The target is an LEA type 2 family protein from a Leptospiraceae bacterium.

Target sequence: MTRRSAQILICLALLGSVSCAIRQARENLRNCEFDLEGLQLLGYSLSAVQLQVNVGIRNPNESEVVLDRMDFKVFAEGDEIGTGQNEGRTEIAPGQRAVVPLRVNATLGALGTALFRSLTAGGAIQLRVEGTAYIETILGELPVPFTIEEEALPKS

Starting minibinder sequence: SILDLIEEYAKDLDKEAAHAALGLVALFAAASGWKDFRDELKELVDEFDKLDDDDPEEYRKFFEKLKKLLKKIEKKYGGKDPKDLFDDFFKN

Computed backbone of the complex, before any changes:
């Protein structure tokens, strides 16, 4: 009975610690600073364009952020132009910055018309990335929704 | 060639194919310094937004307009490979 009471208290303390660690991991991702590093063409077909979007992520936290994977949608000028996922695990040490390559499958029509509208409106493209980041915790992957809004200027 | 790609898109006479073709022509026009054709292209973008999903004849007419515009642009500025156009636009 005394040993079982100690085991119960240890289990409750462990459950409390896990909940705090999960909340901290979520907060650590929310503290990260995201920026657009660049955009590269990987390939195209009749209707689709494959892009690599390089996203910079700065971890200002005192602990590591581990991004297991992510899935997302990309919007240009308010229209969904494509979707993508990153299956590569990224570890971002405290105070460090990493560049995460995101592969995007875009439709040629949405991309081309968005670029045309940007040129007629002054050359800036309003980009929005919405998705779910899966960060590593002691209980496995924690899904964390995210939104990144950036204004991008095409080089010409 | 870009004309060959437009002909391939035209086989389907639907909104998805028309959107891809318009996007390709828009990229070609942007990379080629197409200021003379900007208003004509804007009219096609606006027309695309109004196309009726249930009328293949509207899409056929739309594709013919796209092809005519592309021929005018190529006659004045020369043909371009789609990959080179995209690379030129997003270079570096």
């Amino acid at each position: 009975m005394t040993r079982r009471s100690a085991q119960i208290l240890i289990c409750l303390a462990l459950l409390g610690s896990v909940s705090c660690a999960i909340r901290q991991a979520r907060e650590n991702l929310r503290n990260c600073e995201f920026d657009l590093e660049g955009l590269q063409l990987l390939g195209y077909s009749l209707s689709a364009v494959q892009l690599q979007v390089n996203v910079g992520i700065r971890n200002p936290n005192e602990s590591e952020v581990v991004l297991d994977r992510m899935d997302f949608k990309v919007f240009a000028e308010g229209d969904e132009i494509g979707t993508g996922q990153n299956e590569g695990r990224t570890e971002i040490a405290p105070g460090q910055r990493a560049v995460v390559p995101l592969r995007v499958n875009a439709t040629l029509g949405a991309l081309g018309t968005a670029l045309f509208r940007s040129l007629t409106a002054g050359g800036a493209i309003q980009l929005r990335v919405e998705g779910t980041a899966y960060i590593e915790t002691i209980l496995g992957e924690l899904p964390v929704p995210f939104t990144i809004e950036e204004e991008a200027l095409p080089k010409s | 060639s870009i004309l060959d790609l437009i002909e391939e898109y035209a086989k389907d006479l639907d909104k998805e194919a028309a959107h891809a073709a318009l996007g390709l022509v828009a990229l070609f026009a942007a990379a080629s310094g197409w200021k003379d054709f900007r208003d004509e292209l804007k009219e096609l973008v606006d027309e695309f937004d109004k196309l009726d999903d249930d009328d293949p004849e509207e899409y056929r007419k739309f594709f013919e307009k796209l092809k005519k515009l592309l021929k005018k642009i190529e006659k004045k500025y020369g043909g371009k490979d789609p990959k080179d156009l995209f690379d030129d636009f997003f270079k570096n």

All structures here were computed, and every verdict on binding is a prediction from a modeled interface, not a measurement.

## Design 1: position 92

As long as it carried the mutation of asparagine 92 to serine, the binder was predicted to track the starting design closely. Asn92, in the loop that ends the binder, had rested against target Lys155, which the shorter serine only grazed. That contact apparently contributed little, and asparagine stayed.

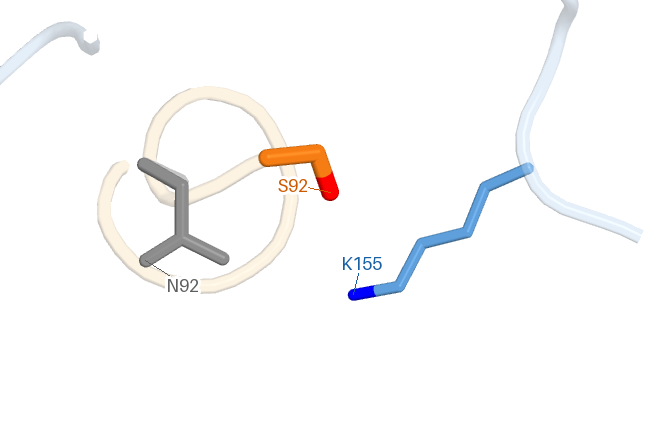
Asparagine 92 to serine beside target Lys155, with the old binder overlaid on the new pose, the old side chain gray, the new one orange and the target blue. Only one of the repeated predictions is pictured each time, with dashes for its possible hydrogen bonds; a bond that most other predictions lack is treated as absent in the text.

## Design 2: position 91

With lysine 91 changed to arginine, the binder's predicted affinity stayed about where it was. In the same loop, lysine had brushed target Lys155, while arginine brushed both Lys155 and Leu39. Neither long, positively charged side chain made a substantial contact, and the mutation was dropped.

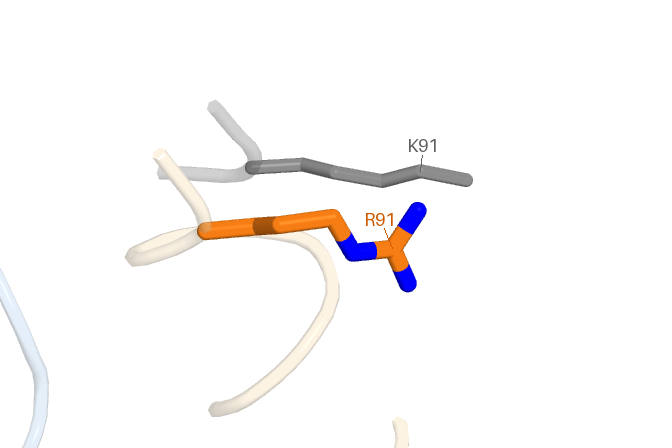
Lysine 91 to arginine, with no target residue near enough to be drawn.

## Design 3: position 89

Mutating phenylalanine 89 to arginine left the binder's modeled hold on the target tighter. This helix 5 position gave up packing against target Leu115 and Pro154 and instead hydrogen-bonded to the backbone of Lys155. Elsewhere, binder Leu24, Lys83 and Phe86 gained contacts with target Tyr44, Leu41 and Leu39, respectively. Polar anchoring and better seating may together have outweighed the lost aromatic ring. Arg89 was carried forward.

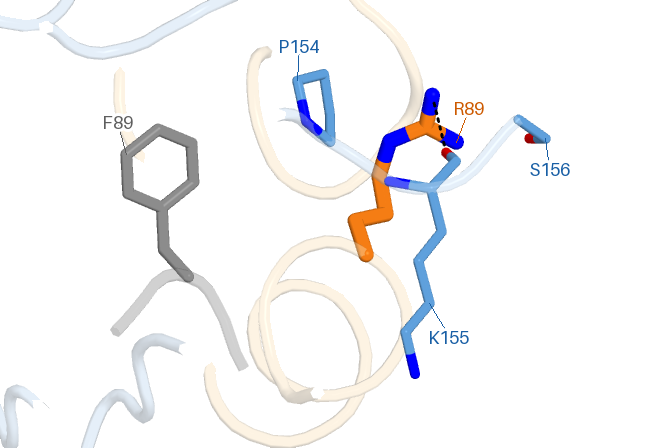
Phenylalanine 89 to arginine near target Pro154, Lys155 and Ser156, with the old binder overlaid on the new pose.

## Design 4: position 26

Once alanine 26 was mutated to isoleucine, the binder was predicted to bind more tightly than the best design so far. From helix 2, alanine had scarcely reached target Phe116, whereas isoleucine settled against both Phe116 and Gly112. Glycine leaves room on a helix surface, and the larger nonpolar side chain probably filled it. Ile26 was kept.

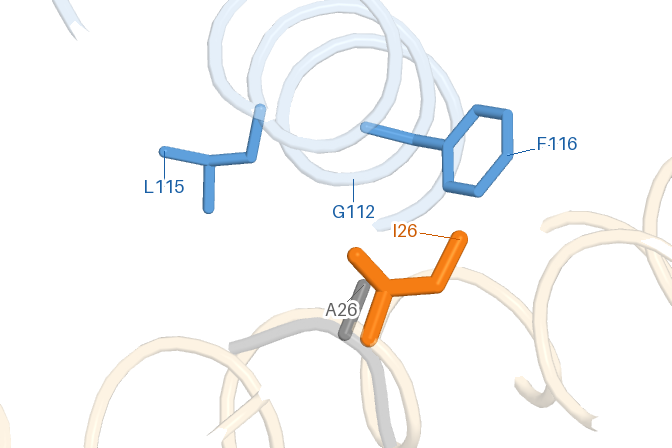
Alanine 26 to isoleucine beside target Gly112, Leu115 and Phe116.

## Design 5: position 86

After the mutation of phenylalanine 86 to valine, predicted binding deteriorated sharply. The ring on helix 5 had spanned target Leu39, Gln40, Leu41 and Leu51, but valine reached only Leu51. Binder Asp87 and Arg89 also lost hydrogen bonding to the target backbone, and new packing by Ile26 and Phe90 did not compensate. Valine seemed too small for this largely hydrophobic patch, so Phe86 stayed.

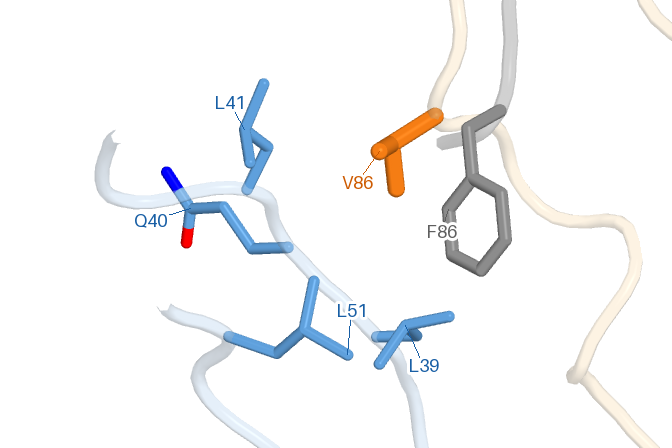
Phenylalanine 86 to valine among target Leu39, Gln40, Leu41 and Leu51.

## Design 6: position 20

Our calculations indicated that changing alanine 20 to isoleucine strongly disfavored complex formation. Ala20, on helix 2, had lightly touched target Leu108 and Gly109. The mutant could not be placed reliably on the target, leaving no new contacts to interpret. A bulky, branched side chain may simply not have fitted, and alanine was retained.

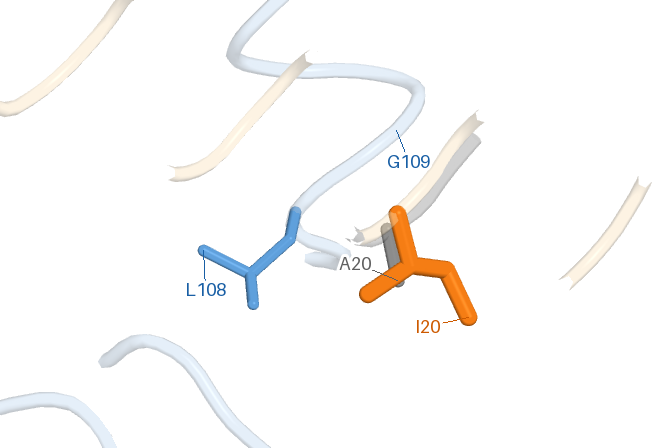
Alanine 20 to isoleucine near target Leu108 and Gly109.

## Design 7: position 19

As long as the mutation of histidine 19 to phenylalanine was included, the binder was expected to underperform the best design so far. His19, on helix 2, had hydrogen-bonded to target Thr113 and the backbone of Gly109. Phenylalanine lay against Gly109 and Ala110, but its ring has no nitrogen to form those bonds. Their loss probably explained the decline, along with binder Phe90 leaving target Leu39. Histidine stayed.

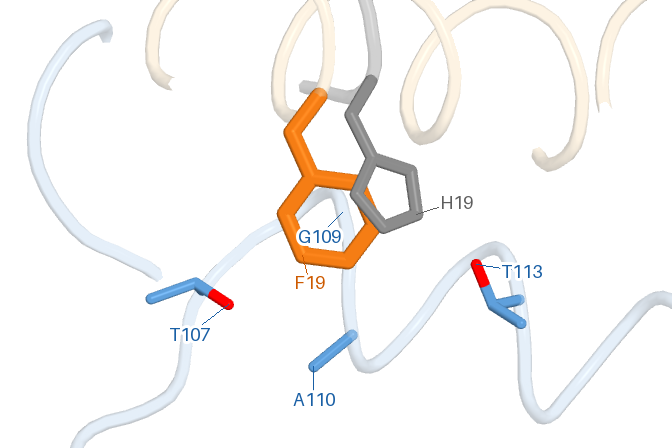
Histidine 19 to phenylalanine beside target Thr107, Gly109, Ala110 and Thr113.

## Design 8: position 81

With aspartate 81 changed to proline, computed affinity fell. Asp81, in the loop before helix 5, had made no consistent target contact, and proline only skimmed target Tyr44. The binder shifted, however: its Asp84 formed a salt bridge and its Leu85 a backbone hydrogen bond with target Lys155, while its Lys83 and Phe86 came away from target Leu41. Proline restricts the backbone and may have redirected the helix. The mutation was discarded.

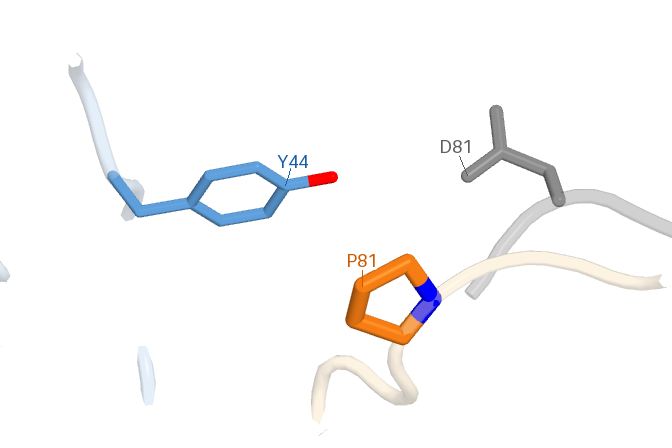
Aspartate 81 to proline near target Tyr44, with the old binder overlaid on the new pose.

## Design 9: positions 20 and 82

Mutating alanine 20 to methionine and proline 82 to serine left the binder's predicted hold much looser. Met20 pressed on target Leu108, which alanine had only grazed. In helix 5, Ser82 exchanged proline's contact with target Tyr44 for a hydrogen bond to Lys155. The binder moved, gaining some contacts but pulling its Phe86 off target Gln40, Leu41 and Leu51. Crowding at position 20 would agree with design 6, but the two effects could not be separated. Neither mutation was kept.

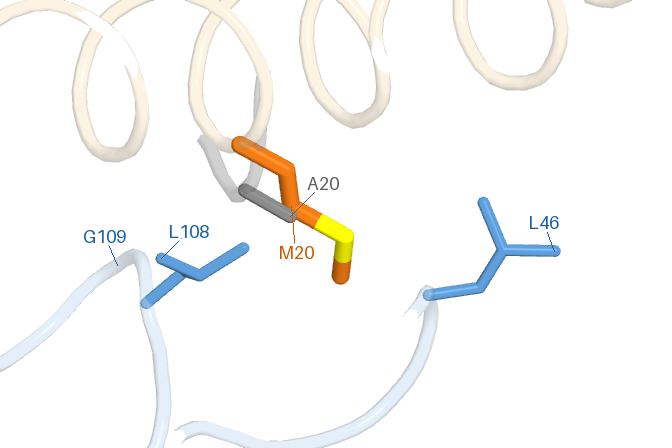
Alanine 20 to methionine beside target Leu46, Leu108 and Gly109.

## Design 10: positions 24 and 89

Once leucine 24 was changed to isoleucine and arginine 89 to aspartate, the binder was predicted to bind far more loosely. On helix 2, Ile24 still met target Leu108 but no longer Tyr44. Asp89 touched target Lys155 without the earlier backbone hydrogen bond, and binder Asp87 lost its bond to target Leu41. Either the altered branching or the shorter, oppositely charged side chain could have been responsible. Both mutations were dropped.

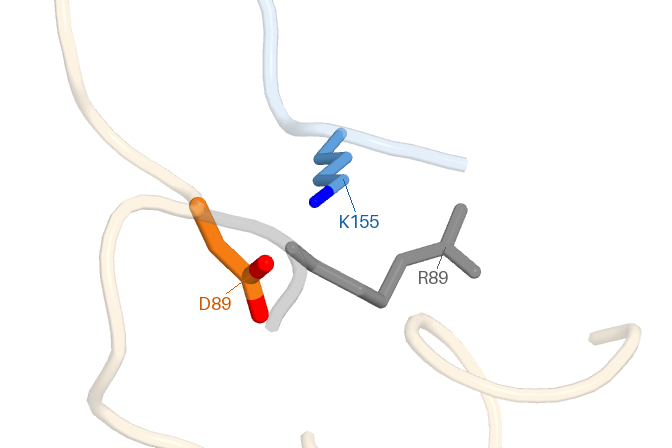
Arginine 89 to aspartate beside target Lys155.

## Design 11: positions 83 and 87

After the mutations of lysine 83 to isoleucine and aspartate 87 to asparagine, predicted binding improved. Both lay on helix 5, facing a target strand. Lys83 had contacted target Leu41 and Leu42, whereas Ile83 contacted Leu41 and Tyr44. Asn87 preserved aspartate's contact with target Gln40 and its hydrogen bond to the Leu41 backbone, and added packing against Leu41.

Uncharged side chains plausibly suited this leucine-rich strand, even though binder Phe86 and Phe90 lost some contacts. Neither mutation was tested alone, so they shared the credit and went forward together.

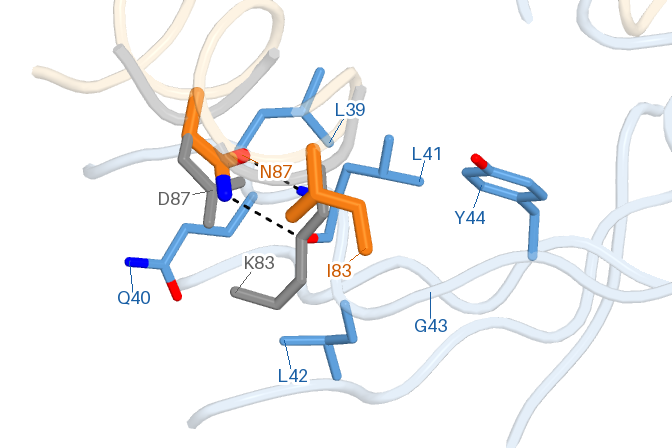
Lysine 83 to isoleucine and aspartate 87 to asparagine along target Leu39 through Tyr44.

## Design 12: position 86

The calculations indicated that mutating phenylalanine 86 to aspartate greatly disfavored complex formation. The ring had been lying on target Leu39 and Leu41, and the mutant gave no trustworthy bound arrangement. Burying a charge among leucines is costly, which probably compounded the loss of size seen with valine. The best design so far was unchanged.

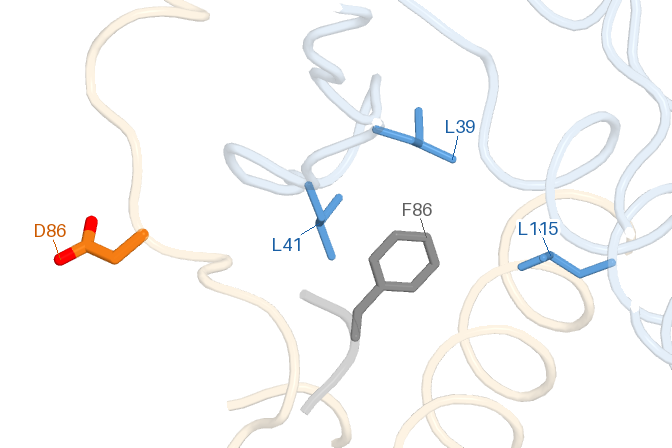
Phenylalanine 86 to aspartate near target Leu39, Leu41 and Leu115, with the variant overlaid on the earlier pose.

## Design 13: position 87

As long as it carried the mutation of asparagine 87 to glutamine, the binder was predicted to fall far short of the best design so far. Glutamine still hydrogen-bonded to the backbone of target Leu41 but lost asparagine's packing against Gln40 and Leu41. Its extra methylene may have spoiled a close fit, although the contacts hardly explained so large a drop. Asn87 stayed.

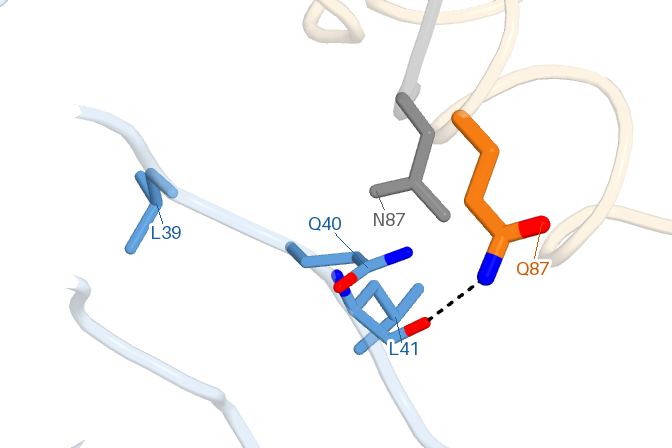
Asparagine 87 to glutamine beside target Leu39, Gln40 and Leu41.

## Design 14: position 24

With leucine 24 changed to proline, modeled affinity fell steeply. Leucine had bridged target Tyr44 and Leu108, but proline touched only Leu108, from which binder Tyr9 also withdrew. Position 24 had likewise lost target Tyr44 in design 10, suggesting that leucine's reach mattered. Proline, lacking a backbone amide hydrogen, may also have distorted helix 2. Leucine was retained.

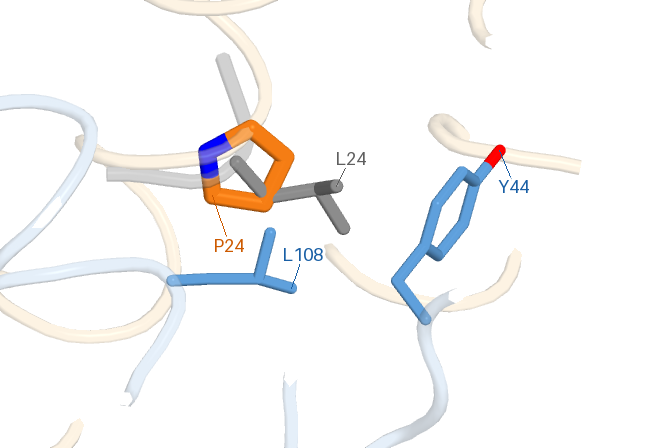
Leucine 24 to proline near target Tyr44 and Leu108.

## Design 15: position 86

Changing phenylalanine 86 to tryptophan left the binder's computed hold on the target tighter. Tryptophan kept the contacts with target Leu39 and Leu41, extended to Leu115 and hydrogen-bonded to the Leu39 backbone. Binder Phe90 also gained target Leu153. Unlike valine or aspartate, tryptophan offers a broad nonpolar face together with a hydrogen-bond donor, which seemed to suit both the leucines and the backbone beside them. Trp86 was carried forward.

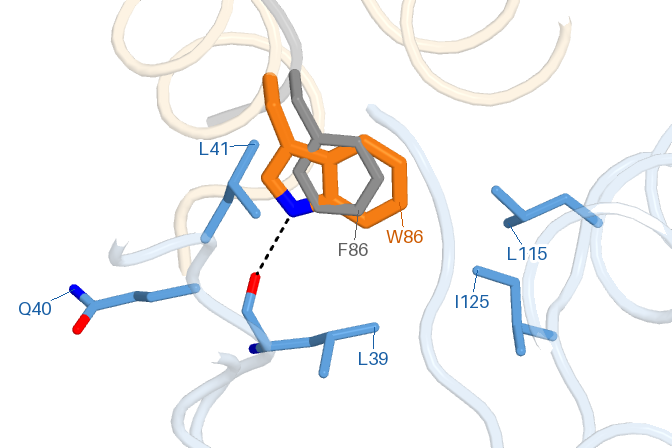
Phenylalanine 86 to tryptophan among target Leu39, Gln40, Leu41, Leu115 and Ile125.

## Design 16: position 20

Once alanine 20 was mutated to leucine, the binder was expected to bind more loosely. Leucine made fuller contact with target Leu108 than alanine had, and binder Leu27 gained target Val49, so the contacts alone did not explain the decline. Still, every design that enlarged position 20 had fared worse, suggesting that space there was limited. Alanine stayed.

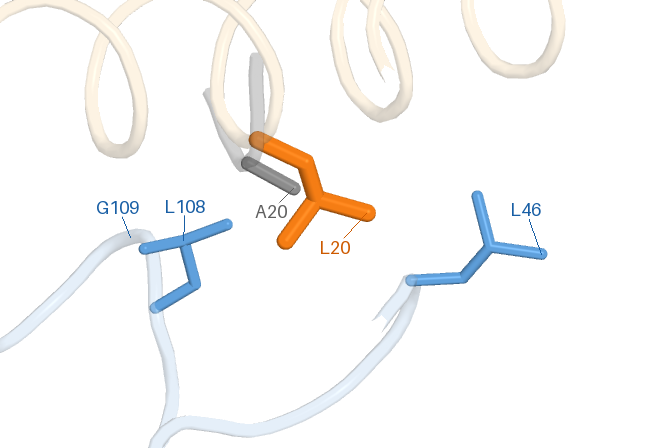
Alanine 20 to leucine beside target Leu46, Leu108 and Gly109.

## Design 17: position 92

After the mutation of asparagine 92 to tyrosine, predicted binding improved. By this stage Asn92 lay against target Glu37 and hydrogen-bonded to its backbone. Tyrosine instead covered target Leu36, Glu37 and Gly38 and bonded to the backbone of Leu153, while binder Phe90 regained target Leu39 and binder Arg89 left target Pro154. Where a small serine had earlier made little difference, a large ring probably helped by covering more of the strand. Tyr92 was kept.

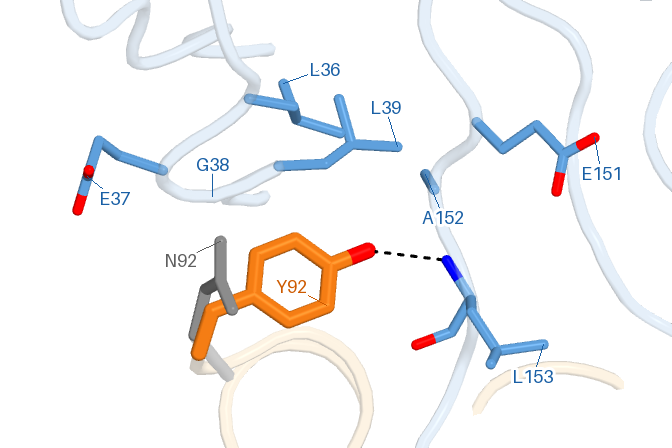
Asparagine 92 to tyrosine near target Leu36 through Leu39 and Glu151 through Leu153.

## What the predictions favored

Design 17 was the best overall and was predicted to bind far better than the starting design. It carried Ile26, Ile83, Trp86, Asn87, Arg89 and Tyr92.

Final sequence: SILDLIEEYAKDLDKEAAHAALGLVILFAAASGWKDFRDELKELVDEFDKLDDDDPEEYRKFFEKLKKLLKKIEKKYGGKDPIDLWNDRFKY

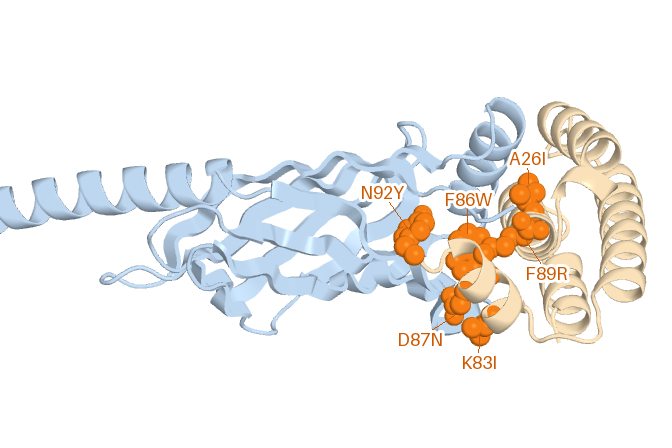
The final complex, with the target pale blue, the binder pale orange and the side chains that differ from the start as orange spheres.

The predictions favored a binder that covered the target's hydrophobic side chains while hydrogen-bonding to its backbone. On helix 5, that meant a large aromatic residue at position 86, preferably tryptophan, over target Leu39, Leu41 and Leu115. Alongside it, the models preferred nonpolar Ile83 paired with the short amide of Asn87. Binder Arg89 and Tyr92 bonded to the backbone near the target's C terminus, where binder Phe90 added hydrophobic packing.

On helix 2, the favored choices were a hydrogen-bonding histidine at 19, a small alanine at 20, a leucine at 24 spanning target Tyr44 and Leu108, and a nonpolar isoleucine at 26 against target Gly112 and Phe116. Binder helices 1 and 3 also contacted the target, around its Leu46 and Phe116 respectively, but were never varied.

The predictions argued against bulk at binder position 20, a nonpolar ring at 19, a small or charged residue at 86, a longer amide at 87, and proline at 24 or 81.